# Side-chain swaps in an antibody Fv against a DUF1330 protein

This site asked a binder to cover hydrophobic surface without stranding the charged and polar groups mixed into it. It lay on a DUF1330 domain-containing protein from Alphaproteobacteria, where a loop ran into a helical stretch beside some strand residues.

Target sequence: MSKGYVVALLKLTNKEHFVNDYATKVPAIIEEFGGRIVARTPNAHFREGKEFSLHVVVEFDDFEKGKEMMNSEKFKTIQEFRRANTDEDNSSFMLLEGGDTIS

Starting Fv: VH: EVQLVESGGGLVQPGRSLTLSCGASGFTSDISLYHWVRQAPGKGLEWVSGIIVGFGFVGYADSVKGRFIISRDNAKNSLYLHMRSLTAEDTALYYCAKREFTADSSSGAFQYWGQGTLVTVSS VL: QSVLTQPPSVSAAPGQKVAISCSGSTSKTLKEGVSWYQQFPGTAPKLLLYDNNKRPSGIPDRFSGSKSGTSATLGITGLQTGDEAVYFCSTYDSDTQQKLFGGGTKLTVL

This is the structural model for those sequences.
């Protein structure tokens, strides 16, 4: 059983709408699928490359639960609010399987 | 019932600093959006600064960026505007304004307003 | 510096209707939605409309709003002498991350 990680590096276009419609509501959905927010911060202590408004890491003990969340209707629906309030071309959002898969 | 009361205004000389306060009561949410909006005598409204409490997102108008700092004391439910390097163009009535986050997802509006505190910058 | 442009004044007789325009610099300036504020002399502004056309509780339906292209409009029907005030439009410009106000429109009811 491998861990799962959601990594989100977001350039926000409307911080007020993002907070109201997405950021205050999505933690309950993440918790429903067994995930927890292990980092969520506007500040990076070290940065190379693009600047972002918000940096998020979510951890799942079971990667399959992360996949279930990604496919759920609740999560898909709320993601539209994230997309509406970010610059998608300059943001990244991904689910990663834990472990070193390069070998 | 939300109530906003500004204080700290007064007469100051150019180049000096001043701190405004906004006392707020009647909150129903841990996450709130506060703004400072100013109005020069006989002129229109100008957004100065905003903060999303809980997330630490802050914003500033270009005219005050680098000189003004918005902050919040959660224990006192107080909002501050720290103003440095004041000029005559900063003379205005300064309003504290607020929006609560509600089920209505589309509010970028200034829903609640205080009555303002006057700042006069003059030599 | 982004600008919302409003006419400085409009006037109409009691019972008539009036439209107050608010124009953005580009077609995207108003994309986050427009709010409108009413201000009587010596008082704080009061929210009149948000999200282009939505009325808060207590605002009568003779106040209406619309947005098309680079412009938004506040409409007031059945004008009353008590409507004499300054009206401001406002929006959030996501490109500059600035809250913007128009210059205000003084409504005179004669």
């Amino acid at each position: 059983m491998s861990k799962g990680y959601v990594v989100a590096l977001l350039k926000l276009t409307n911080k007020e709408h993002f907070v109201n419609d997405y950021a205050t509501k999505v933690p309950a959905i993440i918790e429903e699928f067994g995930g927890r927010i292990v980092a969520r911060t506007p500040n990076a202590h070290f940065r190379e490359g693009k600047e972002f408004s918000l940096h998020v890491v979510v951890e799942f003990d079971d990667f399959e639960k992360g996949k279930e969340m990604m496919n759920s209707e609740k999560f898909k629906t709320i993601q539209e609010f994230r997309r509406a309030n970010t610059d998608e071309d300059n943001s990244s959002f991904m689910l990663l399987e834990g472990g070193d898969t390069i070998s | 019932e939300v109530q906003l009361v500004e204080s700290g205004g007064g007469l100051v000389q150019p180049g000096r600093s001043l701190t405004l306060s906004c006392g707020a009561s009647g909150f129903t949410s841990d996450i709130s959006l506060y703004h400072w909006v100013r109005q020069a005598p006989g002129k229109g409204l100008e957004w100065v600064s905003g903060i999303i409490v809980g997330f630490g997102f802050v914003g500033y108008a270009d005219s005050v960026k680098g000189r003004f700092i918005i902050s919040r004391d959660n224990a006192k439910n107080s909002l501050y505007l720290h103003m440095r390097s004041l000029t005559a163009e900063d003379t205005a009535l300064y309003y504290c304004a607020k929006r609560e986050f509600t089920a209505d997802s589309s509010s970028g509006a200034f829903q609640y307003w205080g009555q303002g505190t006057l700042v006069t910058v003059s030599s | 510096q982004s600008v919302l442009t409003q006419p400085p004044s409009v006037s109409a007789a009691p019972g008539q209707k009036v439209a107050i325009s608010c124009s953005g610099s580009t077609s995207k300036t108003l994309k986050e939605g427009v709010s409108w504020y009413q201000q009587f002399p010596g008082t704080a502004p009061k929210l009149l409309l948000y999200d282009n056309n939505k009325r808060p509780s207590g605002i009568p339906d003779r106040f209406s709003g619309s947005k098309s292209g680079t412009s938004a409009t506040l409409g007031i029907t059945g004008l009353q002498t008590g409507d004499e005030a300054v009206y401001f439009c406002s929006t959030y410009d996501s490109d500059t991350q600035q809250k913007l106000f128009g210059g205000g429109t003084k409504l005179t009811v004669l």

Every structure and outcome here was computed, and none was checked by experiment. Antibody residues carry H: or L: for the heavy or light chain and are numbered sequentially along each; unprefixed residues belong to the target.

At the start, H:Ile52, H:Phe55 and H:Phe57 of CDR-H2 gathered around Val19, CDR-H3 reached Asn20, and the light chain met Leu12, Asn14 and Glu16. Each candidate carried one swap and was compared with the baseline, the best design up to that point.

## Candidate 1: H:Ser106 to Asn

H:Ser106, in CDR-H3, only grazed His17. With Asn in its place, the modelled interaction was essentially unchanged, and the swap was not kept. Asn lay against His17, hydrogen-bonded to it through the backbone and made another hydrogen bond to Asn20. These bonds may only have repaid the cost of taking polar groups out of water.

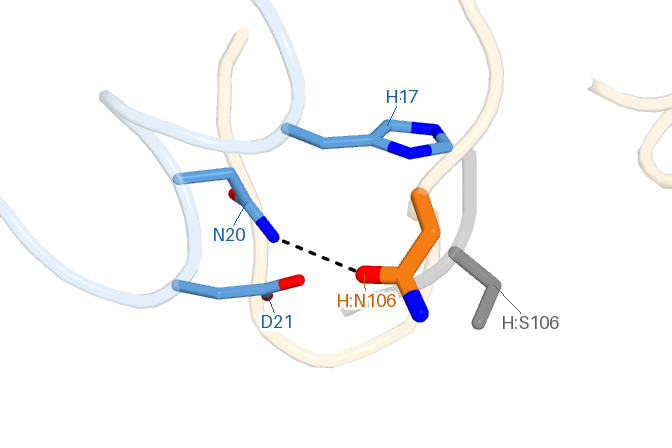
H:Ser106 to Asn, with the old side chain gray, the new one orange, and target residues His17, Asn20 and Asp21 blue. The close-ups each come from a single predicted structure, whose polar contacts are dashed; some don't hold up in repeat predictions, and the text doesn't count them.

## Candidate 2: H:Asp104 to Ser

In the same loop, H:Asp104 brushed Asn20 before it became Ser. The candidate was about level with the baseline by the score, so Asp stayed. Ser made no lasting target contact, suggesting that neither the charge nor that light touch had counted for much.

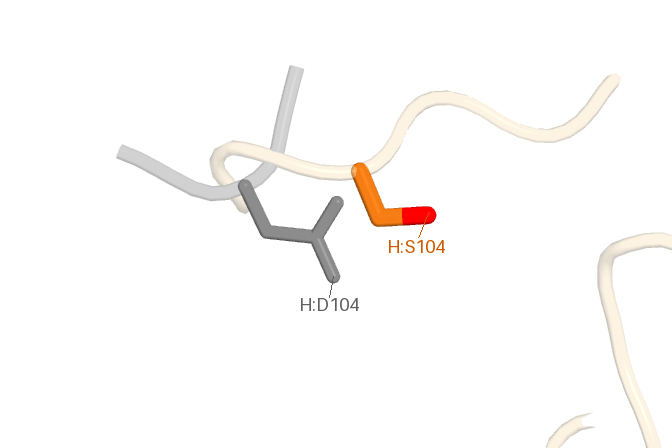
H:Asp104 to Ser, with no target residue near enough to draw.

## Candidate 3: L:Lys99 to His

L:Lys99 of CDR-L3, which formed a salt bridge with Glu16, was swapped for His. The modelled interaction got much stronger, and this became the baseline.

His scarcely reached Glu16, but H:Arg99 took over the salt bridge, while H:Phe101 traded contact with Val19 for His17. A shorter, mostly neutral side chain probably freed the carboxylate to pair with the heavy chain. The worth of a salt bridge can depend on what other pairing it displaces.

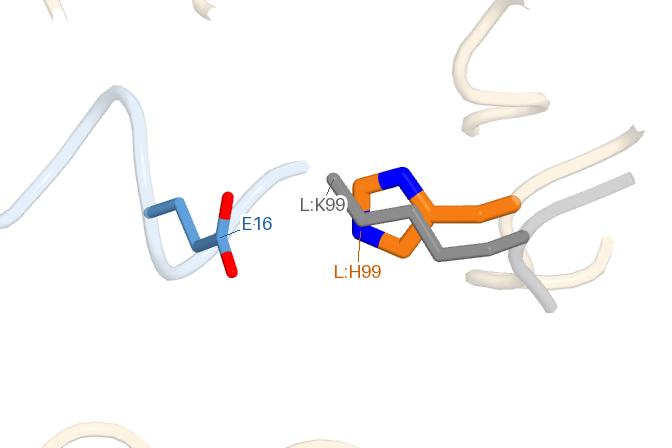
L:Lys99 to His, beside the target's Glu16.

## Candidate 4: H:Tyr34 to Glu

H:Tyr34 in CDR-H1 had no persistent contact with the target. Changing it to Glu gave a far inferior candidate by the score, which was dropped. Glu made no steady contact either, yet the adjacent H:His35 lost a hydrogen bond to Glu16, and H:Phe101 left Glu16 and His17. The tyrosine may have braced these loops from within the antibody, a job poorly suited to a carboxylate.

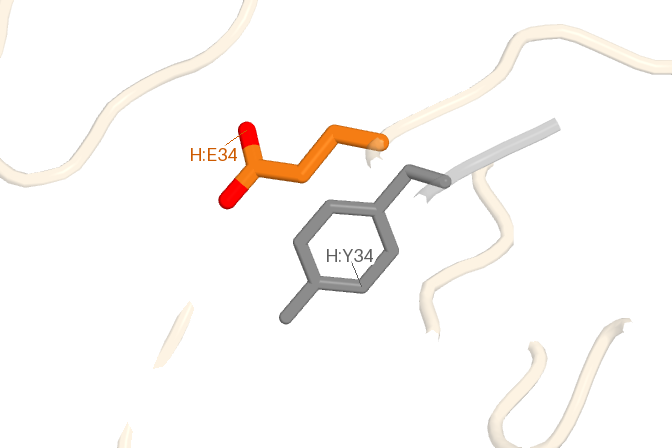
H:Tyr34 to Glu, with no target residue in drawing range.

## Candidate 5: H:Ser106 to Asn

With L:His99 present, H:Ser106 rested on His17 and made a backbone hydrogen bond to it. Swapping in Asn now weakened the modelled interaction greatly, and Ser was retained. Asn still touched His17 but lacked the bond, and the hydrogen bonds from H:His35 to Glu16 and L:Tyr92 to the Thr13 backbone also went. The loop apparently now sat closer to the helix, leaving less room for a swap it had once tolerated.

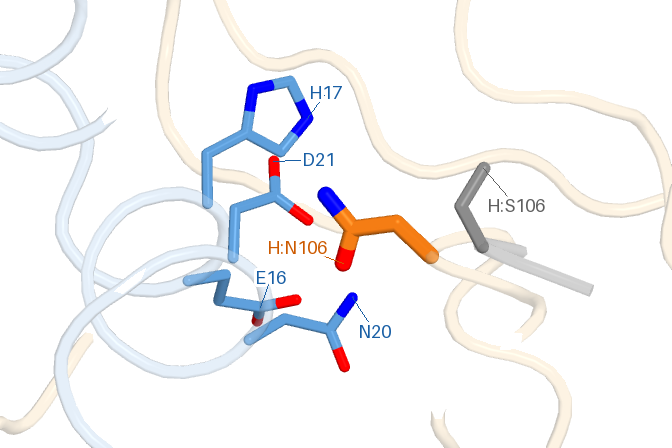
H:Ser106 to Asn near Glu16, His17, Asn20 and Asp21, with the old binder laid onto the new pose.

## Candidate 6: H:Ser105 to Thr

H:Ser105 of CDR-H3, which held no steady target contact in this baseline, became Thr. The modelled interaction got weaker, so the swap was set aside. Thr also stayed clear of the target, and the contacts did not explain the loss.

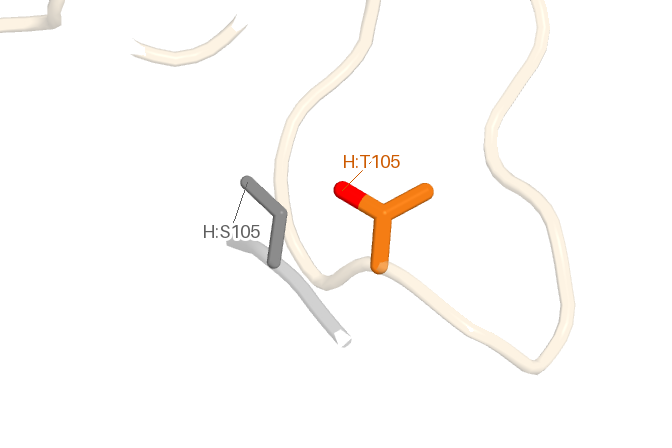
H:Ser105 to Thr, with no target residue close enough to show.

## Candidate 7: H:Gly108 to Thr

Further along CDR-H3, Thr replaced H:Gly108, which had no regular partner on the target. By the score, the result was far inferior, and Gly remained. Thr pressed against Glu16, which lost its contacts with H:His35, H:Arg99 and H:Phe101. The added side chain seemed to crowd the glutamate away from better partners, though the loop may also have needed glycine's flexibility.

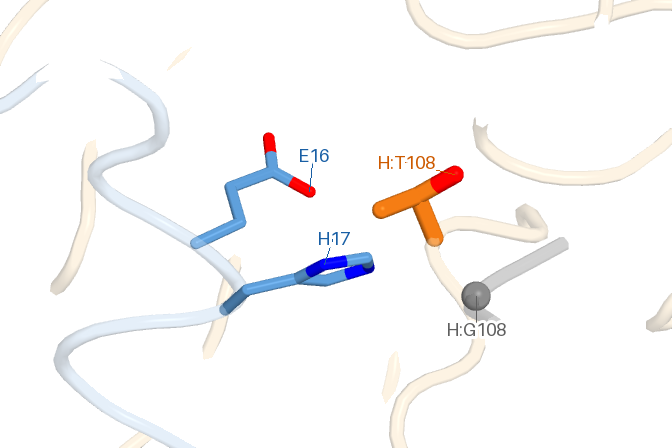
H:Gly108 to Thr, with Glu16 and His17 of the target.

## Candidate 8: L:Tyr92 to Ser

L:Tyr92 in CDR-L3 lay against Asn14 and hydrogen-bonded to the Thr13 backbone. Ser here made the modelled interaction much weaker and was not adopted. Both contacts disappeared, and H:Leu33 and H:His35 let go of Glu16, although L:Gln97 gained contacts with Asn14 and Lys15. Ser kept a hydroxyl but presumably could not deliver it to the target without the ring's reach.

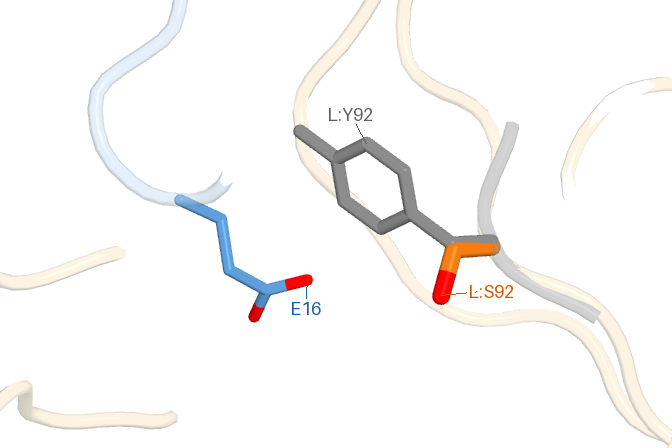
L:Tyr92 to Ser near Glu16, with the old binder superposed on the new pose.

## Candidate 9: H:Arg99 to Val

H:Arg99, the CDR-H3 salt-bridge partner of Glu16, was changed to Val. This candidate scored far below the baseline, which stood. Val only skimmed Glu16, and H:Phe101 came away from Glu16 and His17. L:His99 picked up a hydrogen bond to the glutamate, apparently a poor substitute for arginine's long, positively charged side chain.

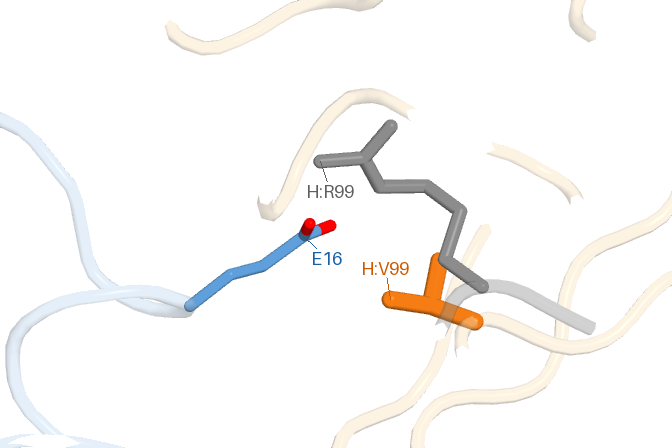
H:Arg99 to Val, next to the target's Glu16.

## Candidate 10: H:Ala103 to Pro

H:Ala103 in CDR-H3 had no persistent contact with the target. With Pro there, the modelled interaction got stronger, and the swap joined L:His99 in the baseline. Pro made no steady contact either, so the contacts offered no explanation. Its ring restricts the backbone and might have favored a loop shape suited to the site.

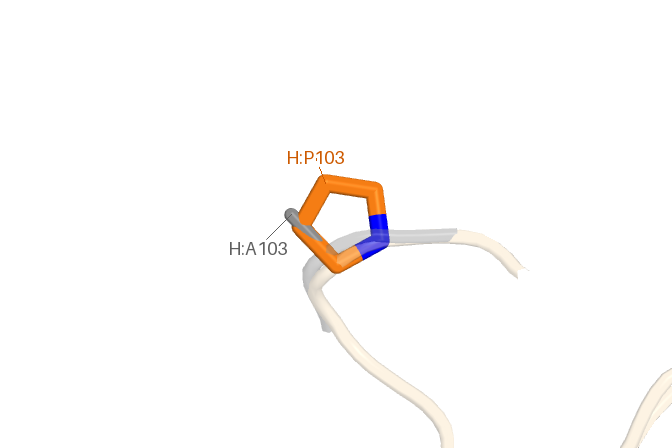
H:Ala103 to Pro, with no target residue near enough to appear.

## Candidate 11: H:Phe55 to Leu

H:Phe55 of CDR-H2 spanned Val19, Ala23, Thr24 and Arg40. Its replacement by Leu was far inferior by the score and was discarded. Leu held only Arg40, and nearby H:Ile52 slipped off Lys15 and Glu16. Hydrophobicity alone seemed insufficient: bridging helix and strand probably took the breadth of the ring.

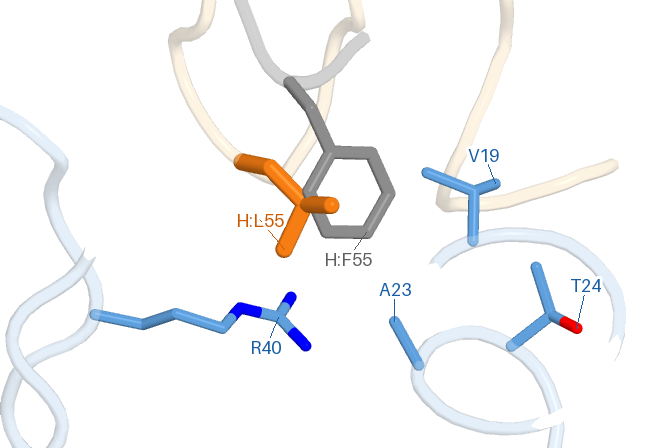
H:Phe55 to Leu, among the target's Val19, Ala23, Thr24 and Arg40.

## Candidate 12: H:Ser106 to Val

H:Ser106, still resting on His17, was swapped for Val. A much weaker modelled interaction followed, leaving the baseline as it was. Val kept the His17 contact, but H:Phe101 lost its own, and the hydrogen bonds from H:His35 and L:Tyr92 to the target broke. The extra bulk plausibly shifted the antibody on the helix, and new bonds to Lys15 and His17 elsewhere did not compensate.

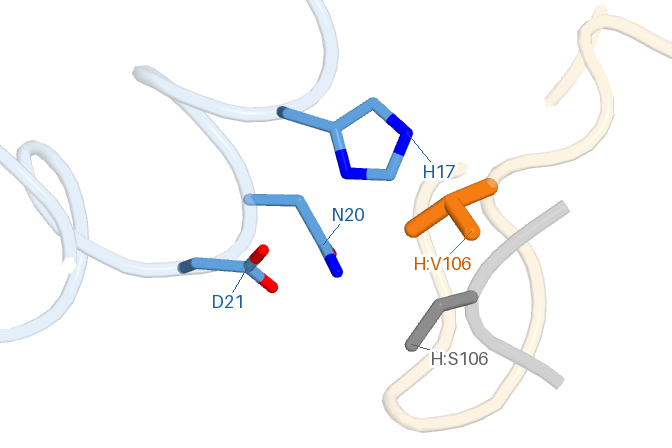
H:Ser106 to Val near His17, Asn20 and Asp21, with the old binder overlaid on the new pose.

## Candidate 13: H:Ser106 to Asn

Asn replaced H:Ser106 at its contact with His17, this time in the loop carrying H:Pro103. The candidate was far inferior by the score and went no further. Asn made only glancing contact with His17, Asn20 and Asp21, while Glu16 lost both H:His35 and H:Arg99. This again suggested that space here had become tight once L:His99 was in place.

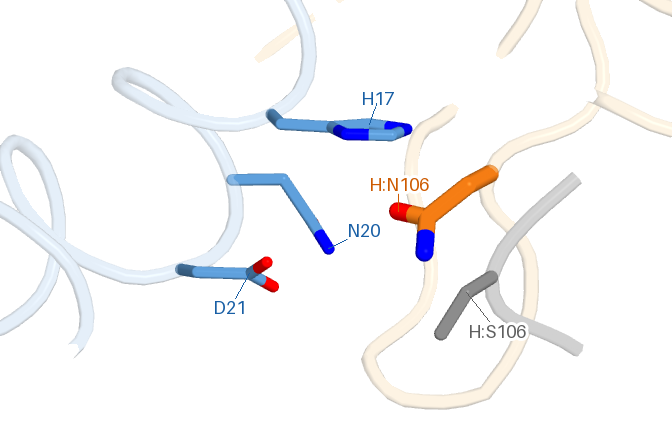
H:Ser106 to Asn beside His17, Asn20 and Asp21, with the old binder fitted onto the new pose.

## Candidate 14: H:Phe57 to Gln

H:Phe57 in CDR-H2 covered Leu12, Lys15 and Val19. Gln in its place left the modelled interaction much weaker, and Phe was kept. The complex could not be placed reliably, so no new contacts could be read. A polar amide was probably a poor match for two aliphatic side chains and the hydrocarbon stem of a lysine.

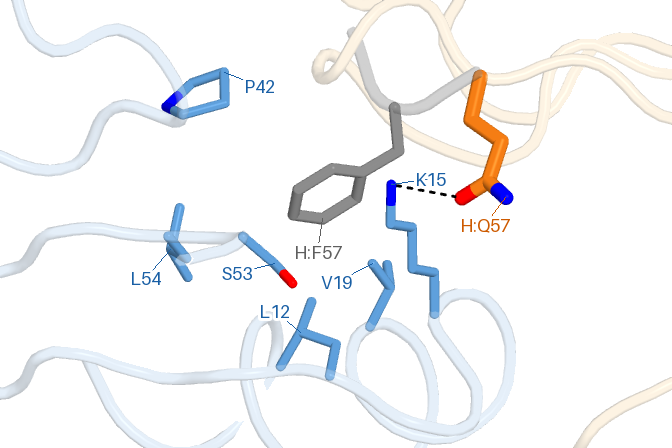
H:Phe57 to Gln, with the target's Leu12, Lys15, Val19, Pro42, Ser53 and Leu54.

## Candidate 15: L:Glu32 to Thr

L:Glu32 of CDR-L1, hydrogen-bonded to Asn14, became Thr. The score put this candidate far behind the baseline, so Glu stayed. Thr hardly reached Asn14 and was likely too short to keep the bond. New backbone hydrogen bonds from H:Ser106 and H:Ser107 to His17 did not make up the difference.

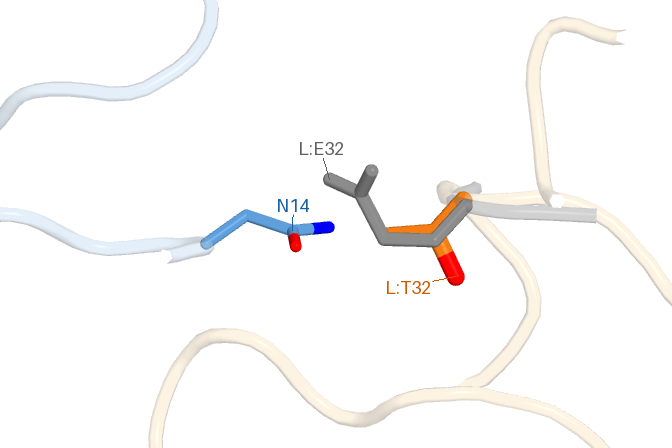
L:Glu32 to Thr, beside the target's Asn14.

## Candidate 16: H:Ser106 to Thr

H:Ser106, lying against His17, was exchanged for Thr. The modelled interaction weakened sharply, and the swap was rejected. Thr held no steady target contact despite retaining a hydroxyl, which pointed to size as the difficulty it shared with Val and Asn.

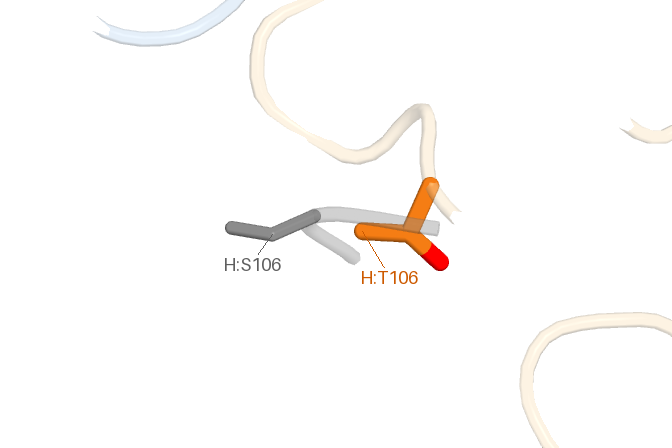
H:Ser106 to Thr, with the old binder laid onto the new pose and no target residue close enough to draw.

## The design with L:Lys99 to His and H:Ala103 to Pro

The best design overall was candidate 10, which carried both retained swaps. Its modelled interaction was much stronger than that of the starting Fv, and its interface was predicted with confidence.

Final Fv: VH: EVQLVESGGGLVQPGRSLTLSCGASGFTSDISLYHWVRQAPGKGLEWVSGIIVGFGFVGYADSVKGRFIISRDNAKNSLYLHMRSLTAEDTALYYCAKREFTPDSSSGAFQYWGQGTLVTVSS VL: QSVLTQPPSVSAAPGQKVAISCSGSTSKTLKEGVSWYQQFPGTAPKLLLYDNNKRPSGIPDRFSGSKSGTSATLGITGLQTGDEAVYFCSTYDSDTQQHLFGGGTKLTVL

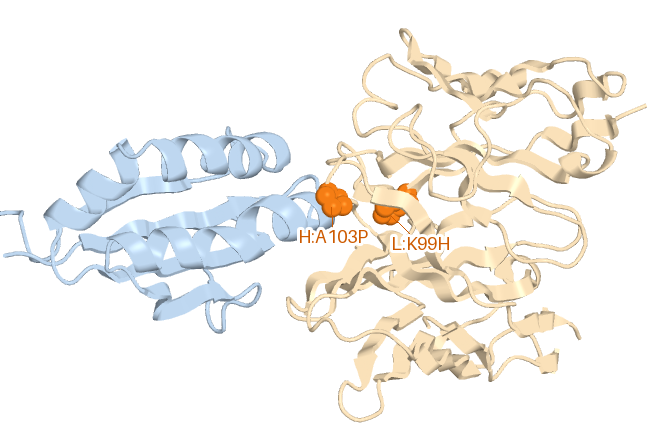
The whole final complex, with the target pale blue, the binder pale orange and the side chains changed from the start as orange spheres.

## What this target wanted from a binder

The predictions favored giving Glu16 to the heavy chain: a salt bridge from H:Arg99, a hydrogen bond from H:His35, and packing from H:Leu33, H:Ile52 and H:Phe101. At L:99 they preferred His to a potentially competing Lys. L:His99 gained a hydrogen bond to Glu16 only in much inferior candidates, so that bond looked like a symptom of a disturbed interface.

Around Val19, the models favored aromatic rings at H:55 and H:57. Along the target's loop, they favored long side chains able to hydrogen-bond, with L:Tyr92 reaching the Thr13 backbone and L:Glu32 reaching Asn14. CDR-H3 scored best with Pro at H:103, Ser at H:105 and H:106, and Gly at H:108.

The predictions argued against adding bulk at those small residues, shortening the side chains that carried the interface, or putting an acid in place of H:Tyr34, even though it made no steady target contact. New contacts did not pay when they came at the expense of Glu16's heavy-chain partners.